Target, a thioesterase family protein from Microvirga: MAAPWISVRETVRDEWVDFNGHMTNAAYVAAFDIASVALLHRVGIDPVYRDAKRCSTFALELHTVFHRELPPKAPYEIETRVLDFDAKRIHLFHQIKHAQENFLAASLEVVTIHVDLNQRRSTPLPTEIVDRLTDFRRASDALGWPEIAGRRVGLKRD

Starting design, a 65-residue minibinder: MDLFEQALEIATLIARQFGAEIESVYVRVDSRDETEFVFESDGVTVYVKFRYEDGKRIVSVRVER

Predicted starting complex, target first:
Amino acid sequence: MAAPWISVRETVRDEWVDFNGHMTNAAYVAAFDIASVALLHRVGIDPVYRDAKRCSTFALELHTVFHRELPPKAPYEIETRVLDFDAKRIHLFHQIKHAQENFLAASLEVVTIHVDLNQRRSTPLPTEIVDRLTDFRRASDALGWPEIAGRRVGLKRD
Amino acid sequence: MDLFEQALEIATLIARQFGAEIESVYVRVDSRDETEFVFESDGVTVYVKFRYEDGKRIVSVRVER
């Protein structure tokens, strides 16, 4: 039985909590950005890649849905999936869950694009990165398409 | 933290990916169910929208170059 990849295991940071004792919307987005970076590093888009190839990825769209608040210092896990990709773009789906109580706190979809930093233009992903994305996509497909994904964000194709 | 401060924090995070800093902001939509901030920087515009849908808070971000 397929299991989702855990990109982040951490505790809610003190700076993420406002004076009302709740993690802010911006804090959830920041946590999800860490998860996106973890996935990108895992497929080979990391600082070494950026320096050697002068390419990176930029977020173009994201959509976050909030379900339940994580309390301060809550242990959490983020599950990260590659839902889709094409020659230049990657569609990621993240879910942040309380690690002990196992409730879904929030979800996020993001489309990110591979860019040549010198030319400041989108550019195709190299074959070795496409191969790793294919593995993640295959694992994600085995779990079934997430109920709330793709309605707001996705790869637009003719 | 109010919606503007949260929107600015989100937009700043996004703009840094492009090596840009936010220079200006305006509100494009401000209704009962939806608020949208537009953050402009050199070469990048970041739209941050807060809304409710089916009783859930939603945050959407779109980037234009």

The site combined an exposed β-strand edge on the target with the helical surface beside it. Binder strand 4 paired with that edge, its R57, V59, V61 and V63 making backbone hydrogen bonds to target F66, T64, L62 and L60, respectively. Binder helix 1 lay across target N25, A26, V29 and D33 and reached target F58 and A59. All structures and binding effects described here were predicted by computation, and none was measured.

## Design 1: V63I

Binder V63, near the end of strand 4, paired with the backbone of target L60 and rested against that residue. Swapping it for isoleucine sent computed binding down. I63 kept both interactions and also reached target A59, so the contacts did not explain the loss, though the extra carbon may have been awkward to fit. The starting sequence remained the working design.

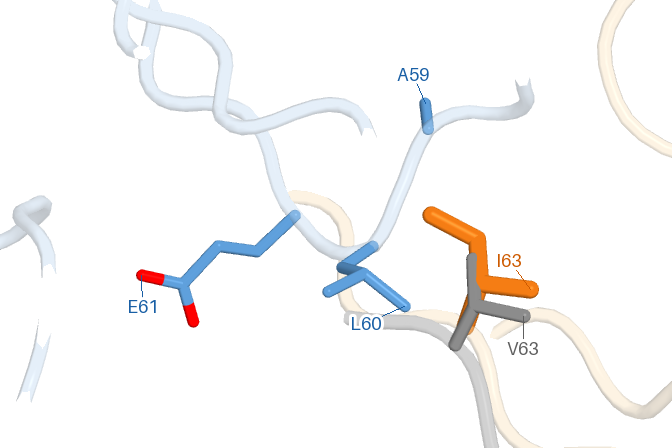
V63I beside target A59, L60 and E61, with the old side chain in gray, the new one in orange and target residues in blue. Each close-up shows one of several predicted models, with close polar atoms joined by dashes; some don't hold up in repeat predictions, and the text doesn't count them.

## Design 2: I58S

This swap put a small polar residue in place of strand 4's I58, which leaned on target H63. Computed binding went up. S58 lay against target V65 instead, and shedding bulk may have let the paired strands settle together more comfortably. I58S was carried into the working design.

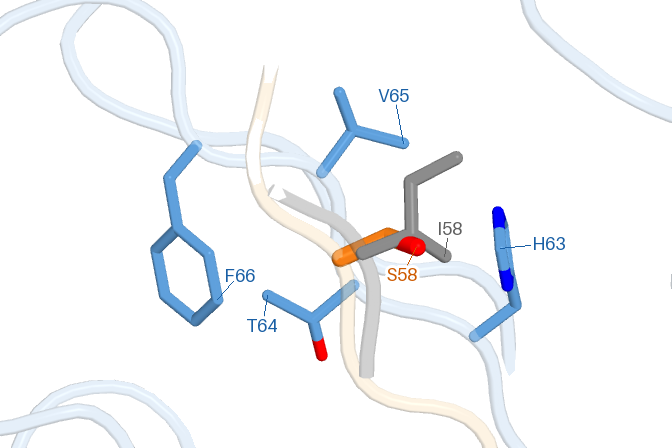
I58S with target H63, T64, V65 and F66.

## Design 3: E9G+R51Y+S58P

In the binder, E9 of helix 1 touched target A26, R51 of strand 3 sat near the like charge of target R152, and S58 touched target V65. With all three swapped, computed binding fell sharply, and the set was dropped.

G9 only grazed target A26, Y51 packed against and hydrogen-bonded to target H63 and R152, and P58 met target H63 and V65. Helix 1 contacts shifted, and binder F50 lost target N25. Proline lacks a backbone NH and fits strands poorly, while glycine loosens helices. Either could have outweighed the tyrosine's new contacts, but no swap was isolated.

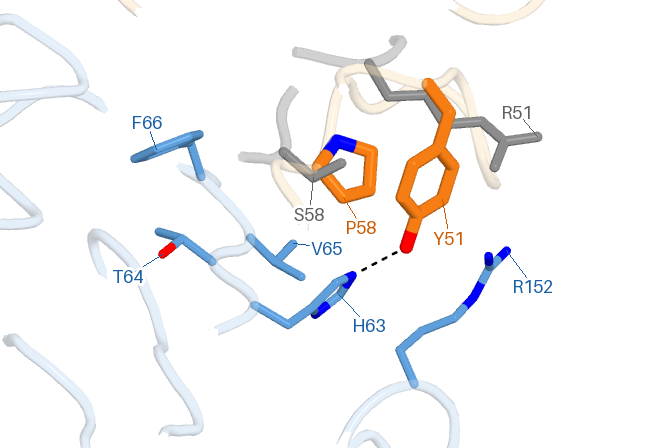
S58P and R51Y with target H63, T64, V65, F66 and R152.

## Design 4: I10L

I10 in binder helix 1 sat against target A26 and V29. Its isomer leucine lowered computed binding and was not kept. L10 touched the same residues, but binder Q6 lost its hydrogen bond to the target A26 backbone, and binder L13 and F50 lost contact with target D33 and N25, respectively. The different branching probably nudged the helix out of place.

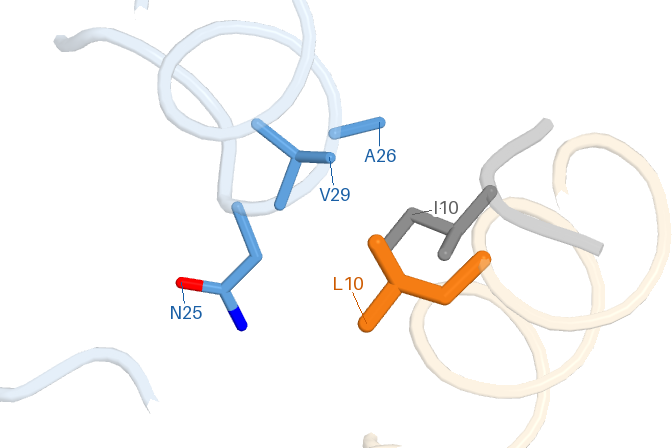
I10L next to target N25, A26 and V29.

## Design 5: V59Y

Binder V59, in the middle of strand 4, paired with the backbone of target T64 and nestled against target N25 and F66. Computed binding dropped steeply with tyrosine there, and the binder could no longer be placed reliably on the target. The ring was probably too large for the space valine filled. V59 stayed.

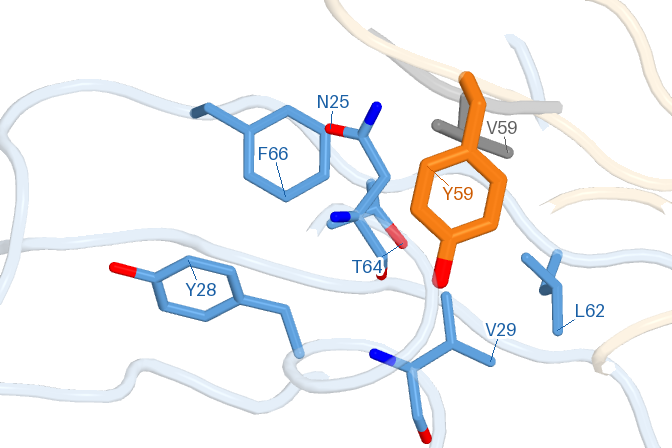
V59Y, overlaid on the earlier design's pose, among target N25, Y28, V29, L62, T64 and F66.

## Design 6: L3K+Q17M+F18A

All three swaps lay in binder helix 1. L3 brushed target N25, Q17 and F18 both touched target F58, and Q17 also hydrogen-bonded to the target A59 backbone. Computed binding was about unchanged, so the working design stood.

K3 had no lasting target contact, M17 skimmed target D33 and F58, and A18 still touched target F58. The contacts did not explain why losing a hydrogen bond and an aromatic ring cost so little. The swaps may have offset one another.

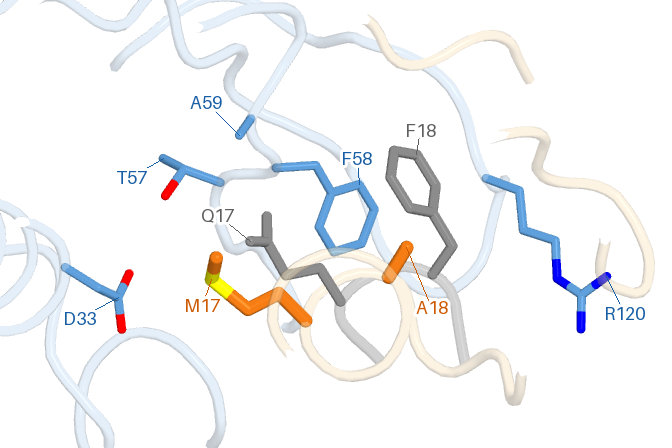
Q17M and F18A with target D33, T57, F58, A59 and R120.

## Design 7: S58N

Asparagine replaced binder S58, which lay against target V65. The result was a large fall in computed binding, with no trustworthy bound arrangement to inspect. Size alone seemed an unlikely cause, since the starting design had accommodated isoleucine. Asparagine favors strands less than either serine or isoleucine and may have unsettled the pairing. The swap was discarded.

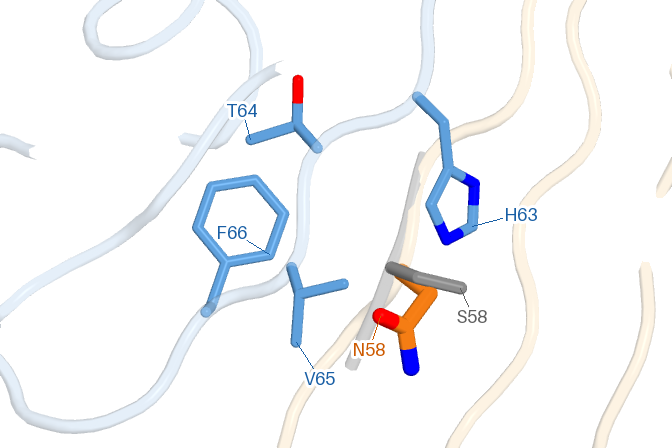
S58N, overlaid on the earlier design's pose, with target H63, T64, V65 and F66.

## Design 8: S58D

The same binder serine, beside target V65, became a negatively charged aspartate. Computed binding went far down, and the binder's placement was uncertain. Aspartate is also a poor strand former, and its resemblance to neutral asparagine pointed to shape or backbone preference more than charge. The working design kept S58.

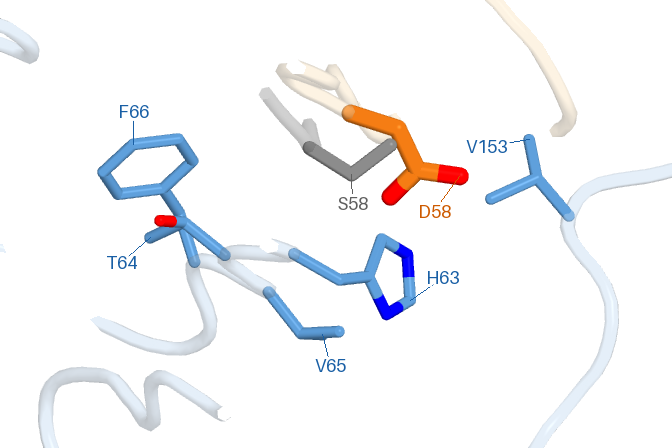
S58D with target H63, T64, V65, F66 and V153.

## Design 9: Q17I

Binder Q17, near the end of helix 1, touched target F58 and hydrogen-bonded to the target A59 backbone. Isoleucine cut computed binding heavily and left no dependable model of the complex. Its shorter, branched, nonpolar side chain could not form that bond and probably could not follow glutamine's path along the surface. It was not carried forward.

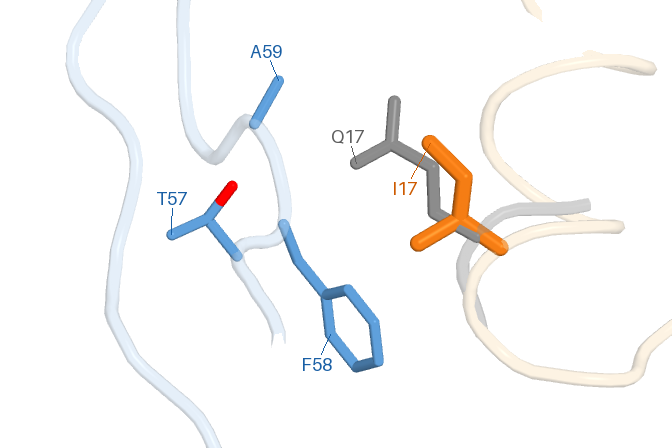
Q17I, overlaid on the earlier design's pose, near target T57, F58 and A59.

## Design 10: Q17A

Here the binder glutamine that reached target F58 and A59 was trimmed to alanine, a small residue that favors helices. Computed binding plunged, and no clear binding mode emerged. Branching therefore seemed an incomplete explanation for design 9. Reach probably mattered too, which would fit the tolerance of long, flexible methionine among the swaps of design 6. Q17 was retained.

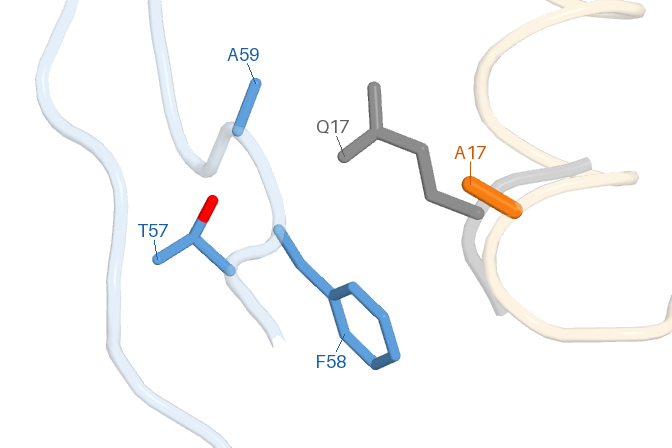
Q17A, overlaid on the earlier design's pose, near target T57, F58 and A59.

## Design 11: K56E

K56, at the start of binder strand 4, lay against target V65 and H67. Reversing its charge raised computed binding, and K56E joined the working design. E56 kept only the contact with target V65, and binder E53 lost its salt bridge to target R152. These changes offered no explanation for the gain.

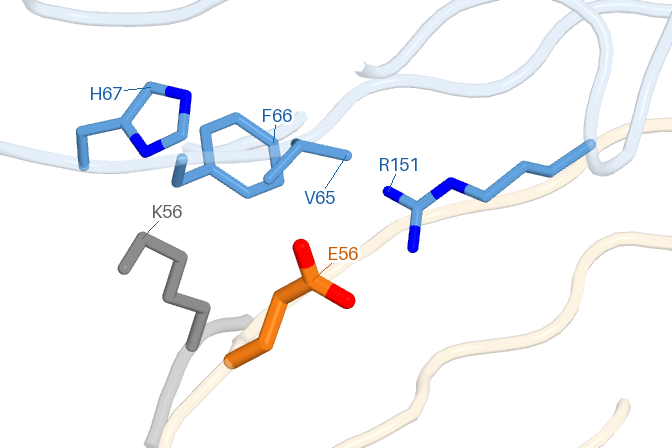
K56E with target V65, F66, H67 and R151.

## Design 12: E56R

Binder E56, resting on target V65, was swapped for arginine, restoring a positive charge. Computed binding held about level. R56 touched target V65 and H67 and hydrogen-bonded to the latter, and the salt bridge from binder E53 to target R152 returned. Because opposite charges fared alike, charge was unlikely to account for glutamate's advantage over lysine. E56 stayed in the working design.

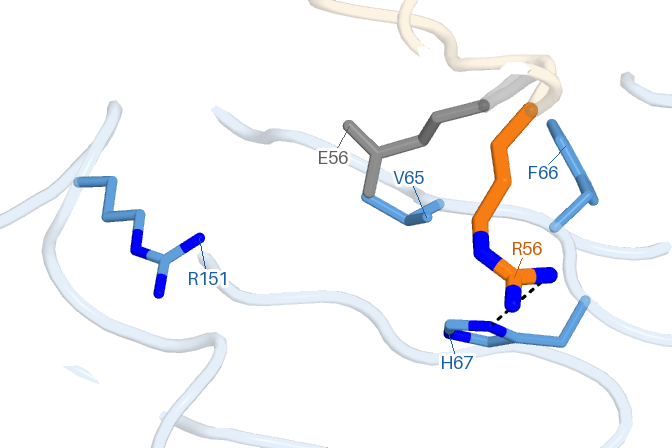
E56R with target V65, F66, H67 and R151.

## Design 13: Q17H

Histidine, another side chain able to form hydrogen bonds, replaced binder Q17 at its contact with target F58 and the A59 backbone. Computed binding went down by a wide margin, and the complex was too uncertain for contacts to be read. Polarity alone apparently did not suffice, perhaps because a rigid ring could not match glutamine's flexible reach. The swap was set aside.

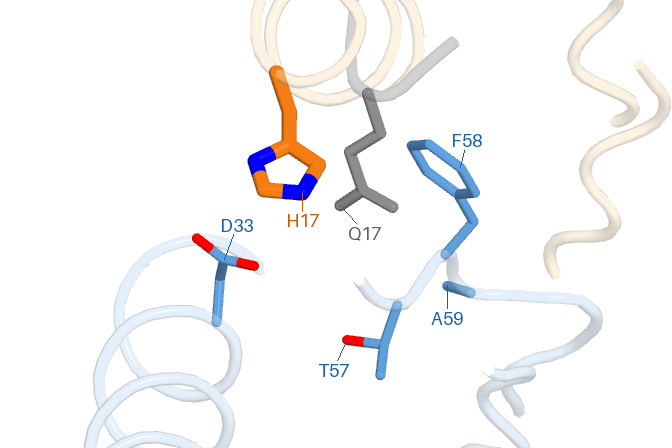
Q17H near target D33, T57, F58 and A59.

## Design 14: F18Y+I22V+R57K

Binder F18 in helix 1 touched target F58, while I22 sat in a binder loop without a persistent target contact. R57 in strand 4 hydrogen-bonded to target N25, and both paired with and lay against target F66. Together the swaps moved computed binding up, and all three entered the working design.

Y18 stayed against target F58 and added a hydrogen bond to the target A59 backbone, while its own backbone bonded to target R120. K57 reproduced arginine's contacts, and V22 still had no stable partner on the target. The tyrosine's new bonds were a plausible source of the gain, but the swaps were not tested separately.

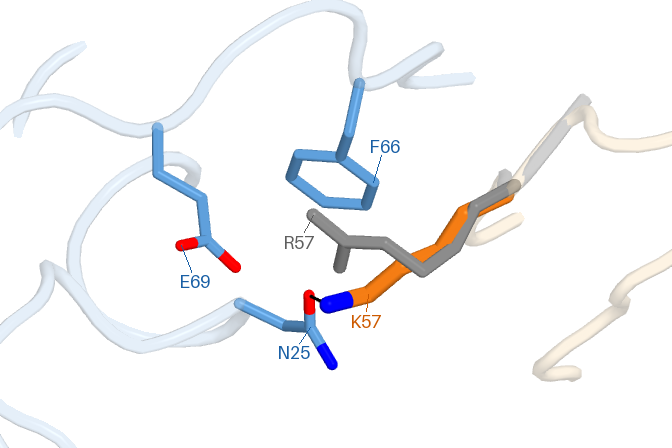
R57K with target N25, F66 and E69.

## Design 15: V63I

The swap from design 1 recurred in the updated working design, where binder V63 still paired with and touched target L60. Once more, computed binding went down. I63 again added contact with target A59, and this time binder Q6 lost its packing against target A26. A loss in both backgrounds suggested that valine's size suited this spot better, and V63 was kept.

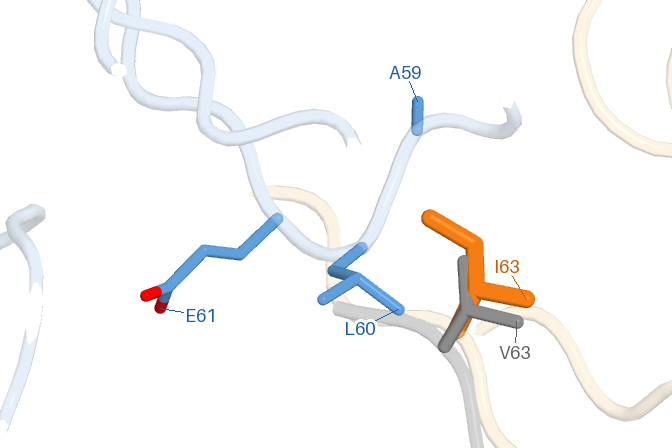
V63I alongside target A59, L60 and E61.

## Design 16: I14F+Q17H+S60T

In binder helix 1, I14 made only glancing contact with target A59 and L62, and Q17 hydrogen-bonded to the target A59 backbone. S60 in strand 4 hydrogen-bonded to target H63. The combination brought computed binding down and was not adopted.

F14 packed against target V29, A59 and L62, H17 bonded to target D33 instead of A59, and T60 kept the bond to target H63. Binder V63 lost its packing against target L60. Histidine was a suspect after design 13, but the larger F14 might also have displaced the strand's end, and their effects could not be separated.

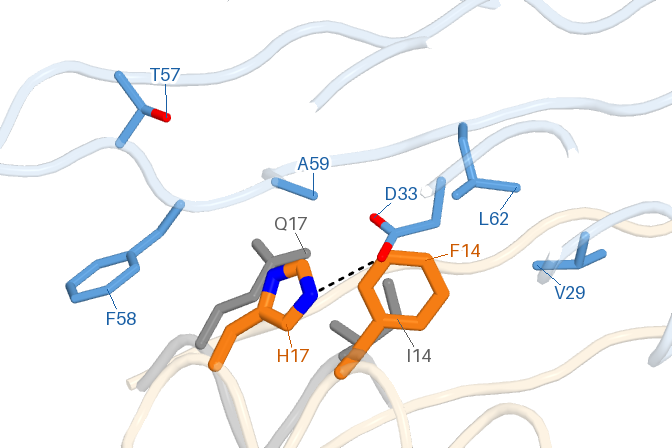
I14F and Q17H with target V29, D33, T57, F58, A59 and L62.

## The final design and what the predictions favored

Design 14 was the best overall, differing from the start by F18Y+I22V+K56E+R57K+I58S. Its computed binding was far above that of the starting design, and its interface was predicted with confidence.

Final sequence: MDLFEQALEIATLIARQYGAEVESVYVRVDSRDETEFVFESDGVTVYVKFRYEDGEKSVSVRVER

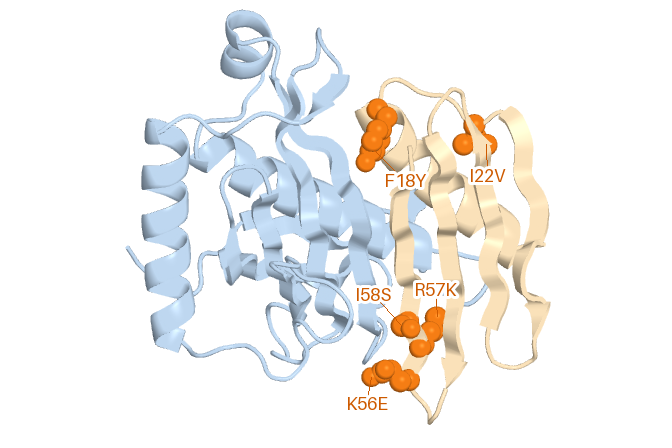
The whole final complex, with the target in pale blue, the binder in pale orange and side chains that differ from the start as orange spheres.

The predictions favored a binder strand paired with the target edge from L60 to F66, through the backbones of binder positions 57, 59, 61 and 63. Compact valines served at the last three, and enlarging 59 to tyrosine or 63 to isoleucine lowered computed binding. Serine did best at binder position 58, where asparagine, aspartate and a combination containing proline were all very costly. Position 56 accepted glutamate or arginine about equally.

On binder helix 1, the favored arrangement had Q6 hydrogen-bonding to target N25 and A26, although Q6 was never varied, and isoleucine rather than leucine at position 10 against target A26 and V29. Binder position 17 appeared to need a long, flexible side chain, with glutamine reaching the target A59 backbone and isoleucine, alanine and histidine best avoided. Tyrosine at binder position 18 linked target F58, A59 and R120, though its benefit was seen only alongside other swaps. Overall, the predictions favored preserving strand geometry and a close side-chain fit over adding bulk for extra contacts.